Antibody recognition of a DUF4440 domain-containing protein

The site on this DUF4440 domain-containing protein from Cyclobacteriaceae mixes nonpolar side chains with acidic, basic and hydroxyl groups, spread over strands, loops and a helix. An antibody must cover the greasy parts without leaving buried polar groups unpaired. All structures and binding effects described here are computational predictions, not measurements.

Target: MKIFISLLFFFFTASQAYSQSVLPANDVKKAVNKLFEVMESGDRETLSRLLSEDLSYGHSSGLIQSKEAFVDEIIKREPIHLKNIKGREQTVSIVANTAIVRHIFVADGVMPNGEIVPVRIGNCMVWINKEGAWQLLVRQAFKLN

Starting antibody Fv: VH: QVQLVQSGAEVKKPGSSVKVSCKASGGTFKRLLISWVRQAPGQGLEWMGWIIALLRKSNYAQKFQGRVIITADESSNTAYMELNSLKSEDTAVYYCAKDIYGGIPLDSPDYFLILDIWGQGTMVTVSS VL: DIVLTQTPLSLPVSLGDQASISCRSSQSLLHSNGNTYLHWYLQKPGQSPKLLIYKVSKRASGVPDRFSGSGSGTDFTLKISRVEAEDLGVYFCSQSVEEGTLTFGAGTKLELK

A model of the two together, with the target as the first chain:
Amino acid sequence: MKIFISLLFFFFTASQAYSQSVLPANDVKKAVNKLFEVMESGDRETLSRLLSEDLSYGHSSGLIQSKEAFVDEIIKREPIHLKNIKGREQTVSIVANTAIVRHIFVADGVMPNGEIVPVRIGNCMVWINKEGAWQLLVRQAFKLN
Amino acid sequence: QVQLVQSGAEVKKPGSSVKVSCKASGGTFKRLLISWVRQAPGQGLEWMGWIIALLRKSNYAQKFQGRVIITADESSNTAYMELNSLKSEDTAVYYCAKDIYGGIPLDSPDYFLILDIWGQGTMVTVSS
Amino acid sequence: DIVLTQTPLSLPVSLGDQASISCRSSQSLLHSNGNTYLHWYLQKPGQSPKLLIYKVSKRASGVPDRFSGSGSGTDFTLKISRVEAEDLGVYFCSQSVEEGTLTFGAGTKLELK
Repeated sequence: MKIFISLLFFFFTASQAYSQSVLPANDVKKAVNKLFEVMESGDRETLSRLLSEDLSYGHSSGLIQSKEAFVDEIIKREPIHLKNIKGREQTVSIVANTAIVRHIFVADGVMPNGEIVPVRIGNCMVWINKEGAWQLLVRQAFKLN
Repeated sequence: QVQLVQSGAEVKKPGSSVKVSCKASGGTFKRLLISWVRQAPGQGLEWMGWIIALLRKSNYAQKFQGRVIITADESSNTAYMELNSLKSEDTAVYYCAKDIYGGIPLDSPDYFLILDIWGQGTMVTVSS
Repeated sequence: DIVLTQTPLSLPVSLGDQASISCRSSQSLLHSNGNTYLHWYLQKPGQSPKLLIYKVSKRASGVPDRFSGSGSGTDFTLKISRVEAEDLGVYFCSQSVEEGTLTFGAGTKLELK
């Protein structure tokens, strides 16, 4: 009787561990995709919910923005409006409540004169899970060769 | 539409300095790439350097490195070009001009200079 | 340094003529991003330079379609299909293929015969 109870308890704990490792990675991918969508659409409320209050948003130019500065830039669409944003060759690595996302950030940069300037940069993101919601804490872009 | 209005003509002695201003209206000044170009009488165009106020980033043509200082004042939407140790061959019209894109893309550090809006020019005469 | 050589240095024309100005670069102006960074400016007498053509063939805002640019690599041409009085002045080619830098050709003076 004691042996059967111990075996049931072991299977229950193993099942929970497998289930949890797959779901967080998919949720992070969805958050990244939603971020790209709202960066294009300019939905302030949704954008603000995806971002940590402690956001550090670094550009390949060397500029680092706080949450407020980044949100304002996206809403104003200055100097460039990004369309067709994609993360090519994306990887996701999860450590506890933290996710590291790397990809090649690709987009169509629409200038005020209508000209398309292609954007292609390396991108590293750090996402943190806060009470079941993934928020962007760090983004750092860098120039590719 | 961005407009660039420059300070008036100046007459300077050799060995002195000149500081030419370029006030921008329209657009978002701190994001503009502002270049300086000069033209000696009867001569061609010579690029001197540029500034992006938001990034506090500038670049100078090798010929002017060490003699030119390009600065920006965001509170007045004004860029400045200061040329030191003036010589008679520095007699020229000095132009400011903005890049065609109306502001830098923050995630593209590549600045391919295409100058679409020019100031009216500032004549600087260096004579003894 | 990239050197731009314009020919001719002076181009006498009659109004209504077709005009053609050449710019040759010492190095290719094709960037790895697929763009070619060769541009044309016009400076009319007593005026600031004005952008006419950028990235070989793109007309700047307000530039008439009688102006056209062509070329690739190291060899470029600006054409004016029918010269008008307001087209007279000095034409400069310019390159910006190297990031954060800019050079000009010596200029071509378009003038009446």

Numbering is sequential along each chain. Each candidate is made from, and compared with, the best design so far, called the parent sequence.

1. Heavy-chain G102K and I104L accompany light-chain Y54W. G102 has no stable contact, I104 grazes target P79, and Y54 packs and hydrogen-bonds with target E115. Predicted affinity is lower, and the mutations are dropped. The candidate yields no reliable binding geometry, so the cause is unresolved.

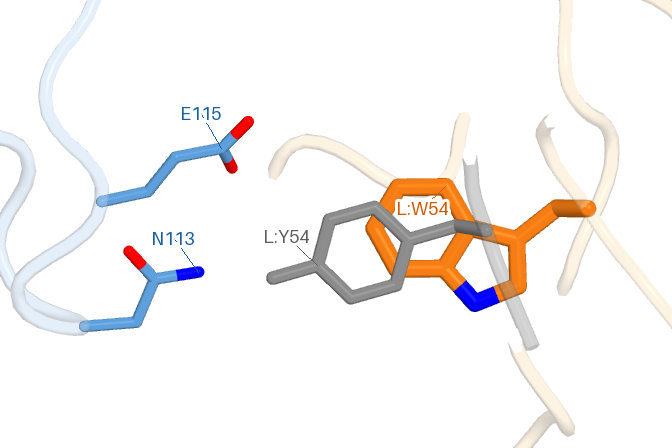
Light-chain Y54W beside target N113 and E115, with the old side chain gray, the new one orange and target residues blue. Dashes in these pictures mark polar contacts in a single prediction; the text counts only contacts that most of the models share.

2. Heavy-chain I104M replaces the branched side chain that brushes target P79. It is predicted to be neutral and is not kept. Methionine makes the same marginal contact, suggesting a tolerant position, although some contacts elsewhere lapse.

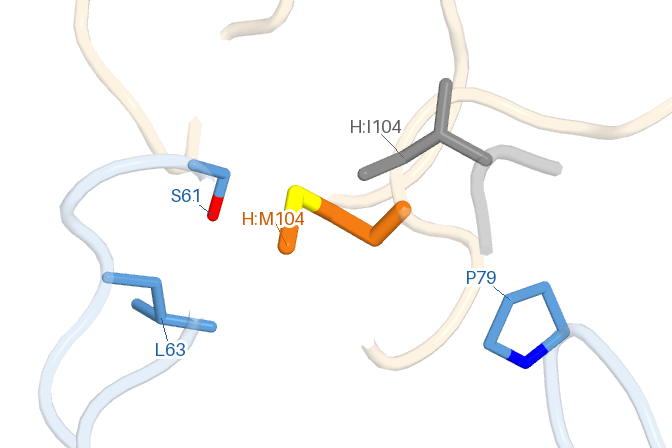
Heavy-chain I104M with target S61, L63 and P79.

3. Heavy-chain P109H alters a proline lying against target K143. Computed binding is essentially unchanged, and the parent sequence stands. Histidine only skims target S60, S61 and K143, while heavy-chain I104 settles onto target P79, perhaps in compensation.

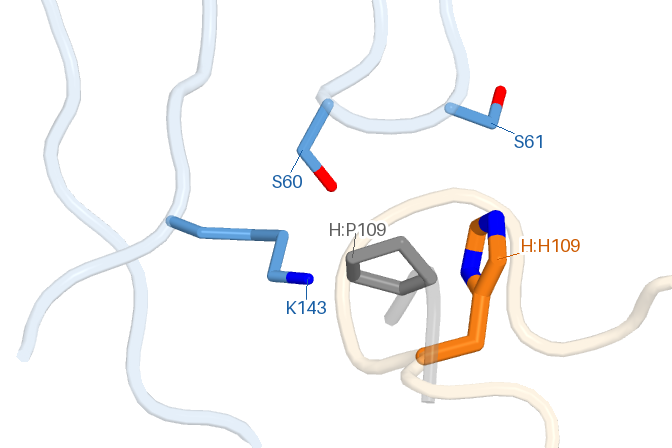
Heavy-chain P109H with target S60, S61 and K143.

4. Heavy-chain Y111L removes a ring that scarcely reaches target S61. The candidate scores level with the parent sequence and is set aside. Leucine makes no lasting target contact, so the ring probably contributes little.

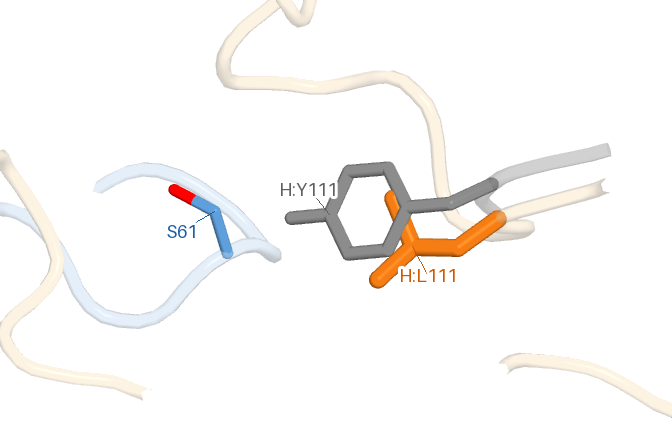
Heavy-chain Y111L near target S61.

5. Heavy-chain R31Y replaces an arginine that, on the target, salt-bridges to E73, hydrogen-bonds to the E78 backbone and packs against P79. Predicted affinity is higher, and this becomes the parent sequence. Tyrosine lies against target E78 and P79, and heavy-chain I104 gains contact with target M111. A ring on this loop may be worth more than a salt bridge, whose charges are costly to strip of water.

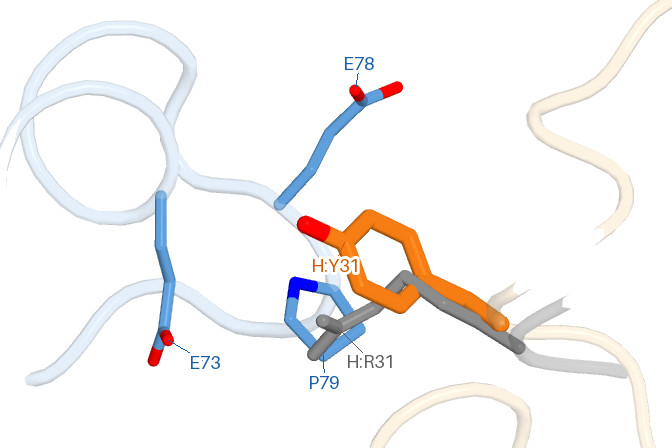
Heavy-chain R31Y with target E73, E78 and P79.

6. Heavy-chain T28D and L106Y join light-chain E99Q. T28 hydrogen-bonds to target E78, L106 packs against target H59, L63 and P79, and E99 salt-bridges to target K143. Computed binding goes down, and none is retained. D28 puts negative charge beside target E78, Q99 loses the salt bridge, and Y106 trades target L63 and P79 for E73, I80 and L82. Any of these could be responsible.

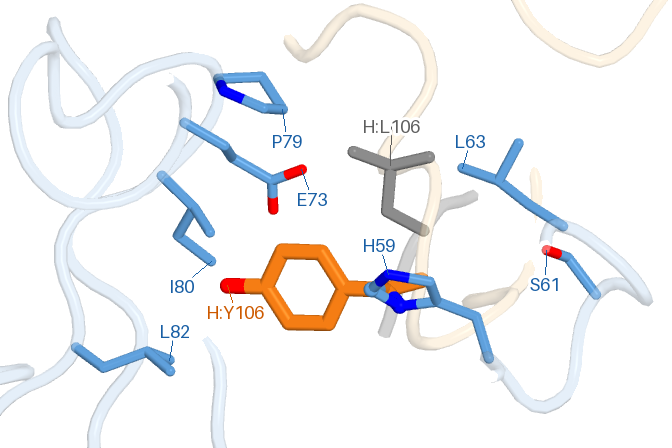
Heavy-chain L106Y among target H59, L63, E73, P79, I80 and L82.

7. Heavy-chain L55Y enlarges a side chain resting on target S61 and L63. The mutation is predicted to be deleterious, so leucine stays. Tyrosine touches the same residues, leaving the loss unexplained by contacts.

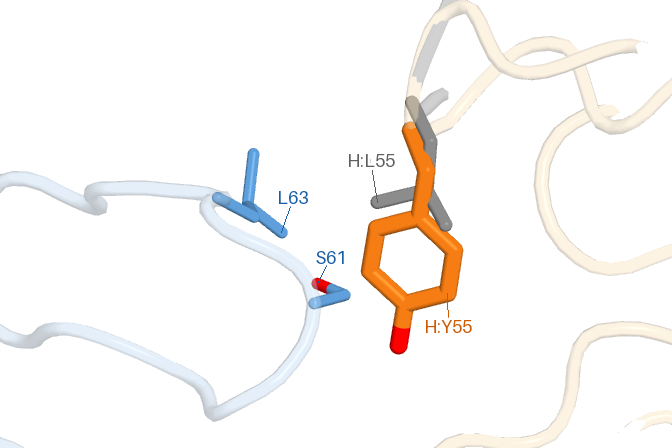
Heavy-chain L55Y with target S61 and L63.

8. Heavy-chain L106D puts a charge where leucine meets target H59, L63 and P79. Predicted affinity holds steady, and the mutation is not adopted. Aspartate hydrogen-bonds to target H59 and the S60 backbone, packs against H59 and I121, and salt-bridges to R139. Heavy-chain D107, which has these partners in the starting design, loses its H59 hydrogen bond. The loop appears to shift, substituting one aspartate for another.

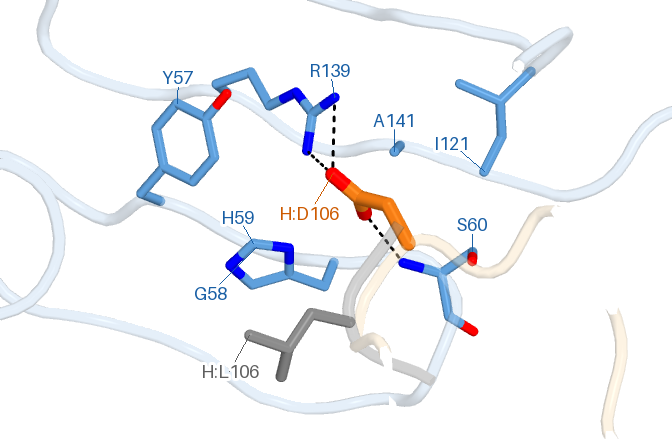
Heavy-chain L106D with target H59, S60, I121 and R139.

9. Heavy-chain Y101F removes a hydroxyl that hydrogen-bonds to target E115, from a ring packed against target M111 and E115. Computed binding goes up, and F101 is carried forward. The packing persists, a backbone-to-backbone hydrogen bond forms with target N113, and light-chain K58 salt-bridges to target E115. The hydroxyl may be unnecessary where lysines can satisfy that carboxylate.

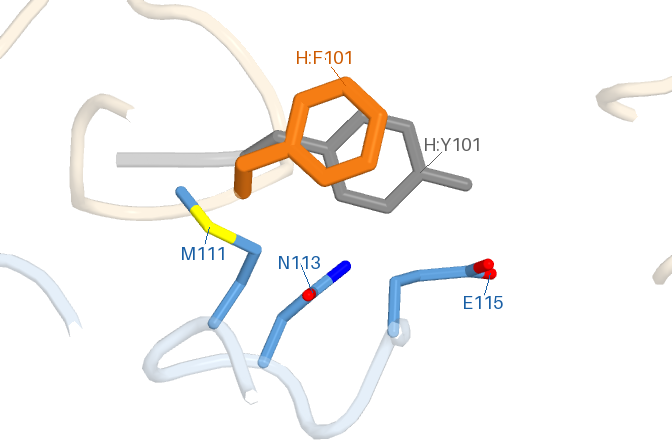
Heavy-chain Y101F with target M111, N113 and E115, the old binder overlaid on the new pose.

10. Heavy-chain G102N, P105Y and D110F are combined. G102 brushes target P112, P105 packs against target M111, and D110 has no stable contact. The candidate scores below the parent sequence and is discarded. N102 only grazes target P79 and P112, neither new ring engages, and the bonds gained with F101 vanish. Losing proline may unsettle the loop, though no mutation is isolated.

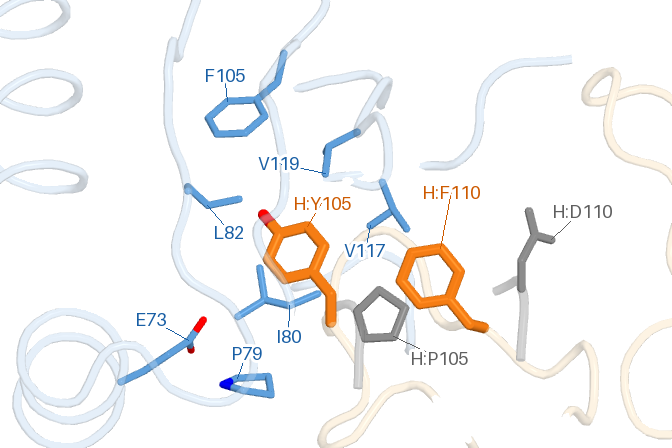
Heavy-chain P105Y and D110F near target E73, P79, I80, L82, V117 and V119.

11. Heavy-chain P105Y and D110F now accompany light-chain S96A. Of the original residues, only P105 holds a target contact, with M111. Predicted affinity is much lower, and the parent sequence remains. Y105 just reaches target S61, F110 and A96 find no partner, and the same bonds disappear. The repetition casts suspicion on the shared mutations.

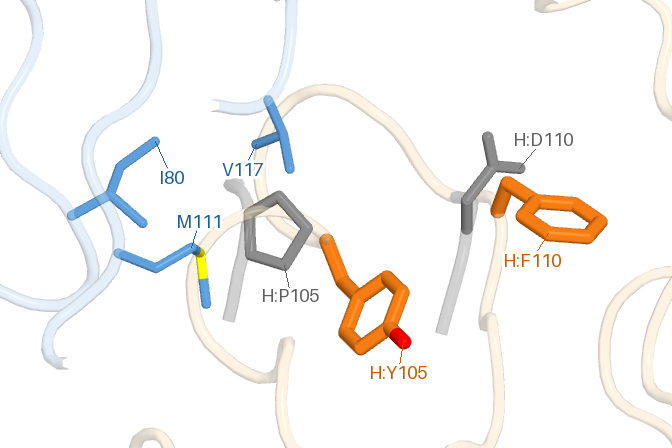
Heavy-chain P105Y and D110F near target I80, M111 and V117.

12. Heavy-chain Y31F takes the hydroxyl from the ring covering target E78 and P79. The change is predicted to be neutral, and tyrosine is retained. Phenylalanine packs against both residues, implying that the ring does the work in this setting.

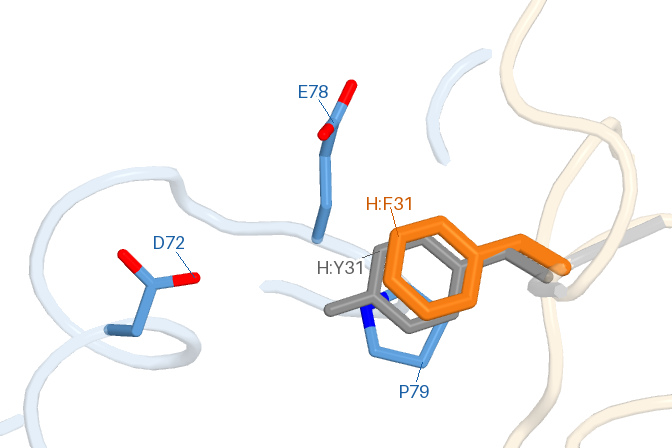
Heavy-chain Y31F with target D72, E78 and P79.

13. Heavy-chain L54I is combined with G102N and D110F. L54 packs against target L63, G102 skims target P112, and D110 has no steady partner. The set is predicted to be beneficial and becomes the parent sequence. I54 keeps target L63, N102 packs against P112, and F110 covers M111 and V117. Heavy-chain Y31 also packs and hydrogen-bonds with target E73. Added nonpolar burial plausibly helps, but credit cannot be divided. The contrast with candidate 10 suggests that P105 lets F110 engage, although position 54 also differs.

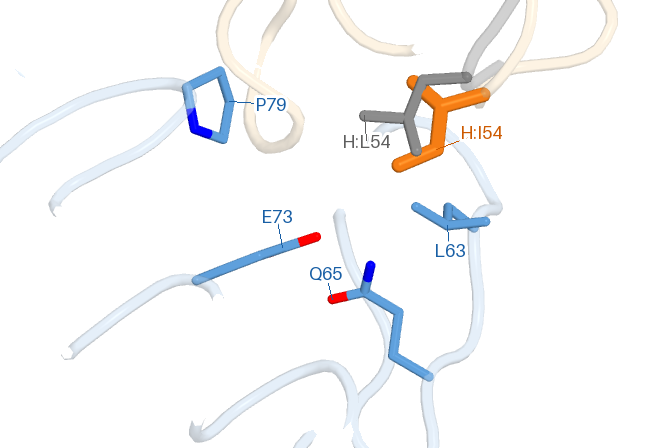
Heavy-chain L54I with target L63, Q65, E73 and P79.

14. Heavy-chain F101Y and G103L come with light-chain E98Q. F101 packs against target M111 and E115, G103 lightly touches target P79, M111 and P112, and E98 has no stable contact. Computed binding goes down, and all are dropped. Y101 regains its hydrogen bond to target E115, L103 meets target E78, P79 and P112, and Q98 stays unengaged. Restoring tyrosine may contribute, given candidate 9, as may sacrificing a flexible glycine.

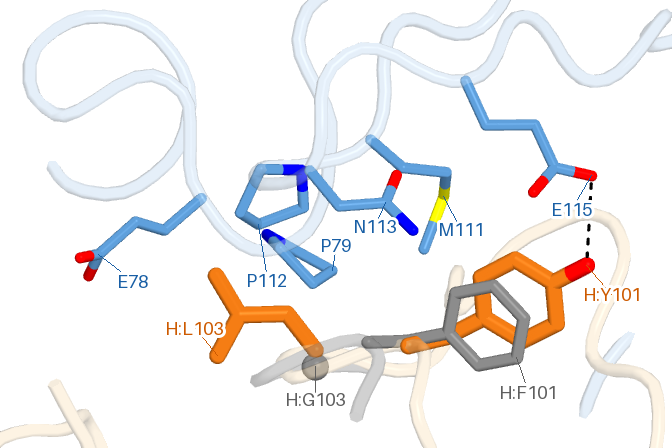
Heavy-chain F101Y and G103L with target E78, P79, M111, P112, N113 and E115.

15. Heavy-chain L106F alters the leucine that packs against target H59, L63 and P79 and hydrogen-bonds through its backbone to target S61. The candidate scores far below the parent sequence and is rejected. Phenylalanine keeps these contacts and adds target E73 and S60, but heavy-chain Y31 loses E73 and S108 loses S60. With aspartate tolerated and tyrosine part of an unfavorable set, the likely problem is aromatic bulk displacing neighbors.

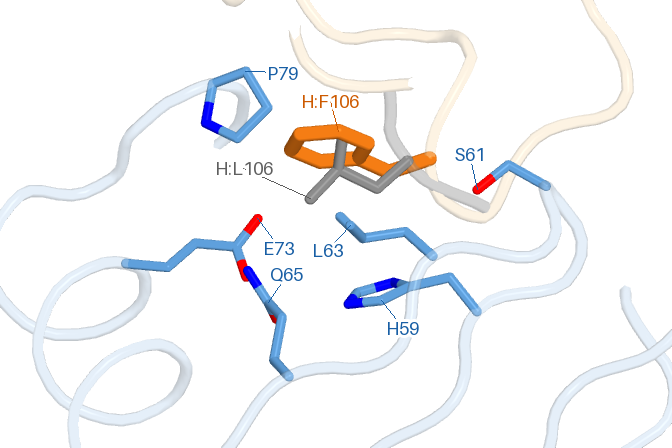
Heavy-chain L106F among target H59, S61, L63, Q65, E73 and P79.

16. Heavy-chain P109A trims the proline, which now rests on target S61. Predicted affinity is lower, so proline stays. Alanine merely grazes target K143, and heavy-chain F110 loses target M111. Since histidine is tolerated in an earlier parent sequence, alanine may be too small to support the local packing.

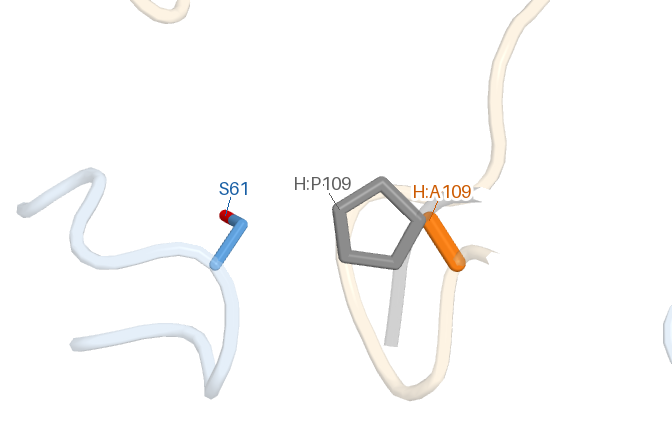
Heavy-chain P109A near target S61.

17. Heavy-chain L55T and G103Y join light-chain K58N. L55 packs against target S61 and L63, G103 brushes target P79, M111 and P112, and K58 grazes target E115. The combination is predicted to be strongly deleterious and is not kept. T55 hardly reaches its partners, N58 has none, and Y103 lies against target E78, P79 and P112. Heavy-chain T28 and Y31 lose their hydrogen bonds to target E78 and E73. Crowding and weakened packing are both plausible causes.

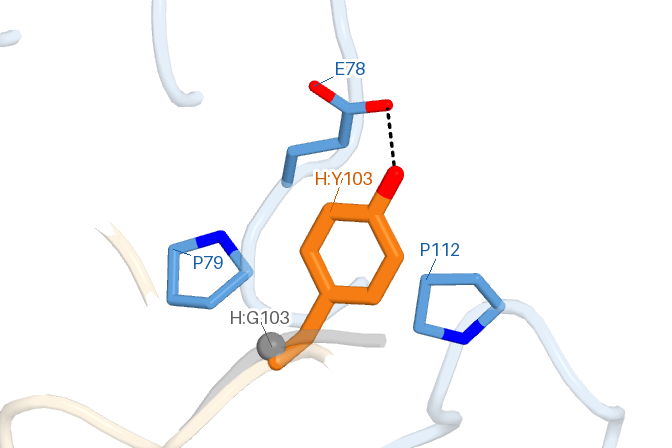
Heavy-chain G103Y with target E78, P79 and P112.

The best design is candidate 13, carrying heavy-chain R31Y, L54I, Y101F, G102N and D110F. Its predicted affinity is far higher than that of the starting antibody, and its interface is modelled with confidence.

Final sequence: VH: QVQLVQSGAEVKKPGSSVKVSCKASGGTFKYLLISWVRQAPGQGLEWMGWIIAILRKSNYAQKFQGRVIITADESSNTAYMELNSLKSEDTAVYYCAKDIFNGIPLDSPFYFLILDIWGQGTMVTVSS VL: DIVLTQTPLSLPVSLGDQASISCRSSQSLLHSNGNTYLHWYLQKPGQSPKLLIYKVSKRASGVPDRFSGSGSGTDFTLKISRVEAEDLGVYFCSQSVEEGTLTFGAGTKLELK

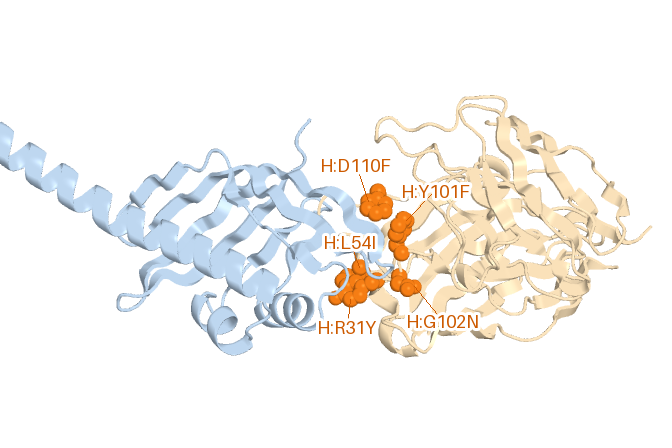
The final complex, with the target pale blue, the antibody pale orange and side chains differing from the start as orange spheres.

The predictions favor nonpolar packing around a few polar anchors. On the heavy chain, they favor an aromatic ring at 31 over target E78 and P79, aliphatic side chains at 54, 55 and 106 around target L63, and phenylalanine at 101 against target M111 and E115. N102 on target P112 and F110 on target M111 and V117 are supported only as a set with I54, with P105 present. The modelled anchors are heavy-chain D107 with target H59, S60 and R139, heavy-chain T28 with target E78, and light-chain K55 with target E115.

The predictions disfavor heavy-chain tyrosine at 55, phenylalanine at 106 and alanine at 109. Evidence from combined mutations also cautions against replacing heavy-chain P105, enlarging G103 or placing an acid at 28. Added contacts appear useful only when neighboring residues keep their own fit.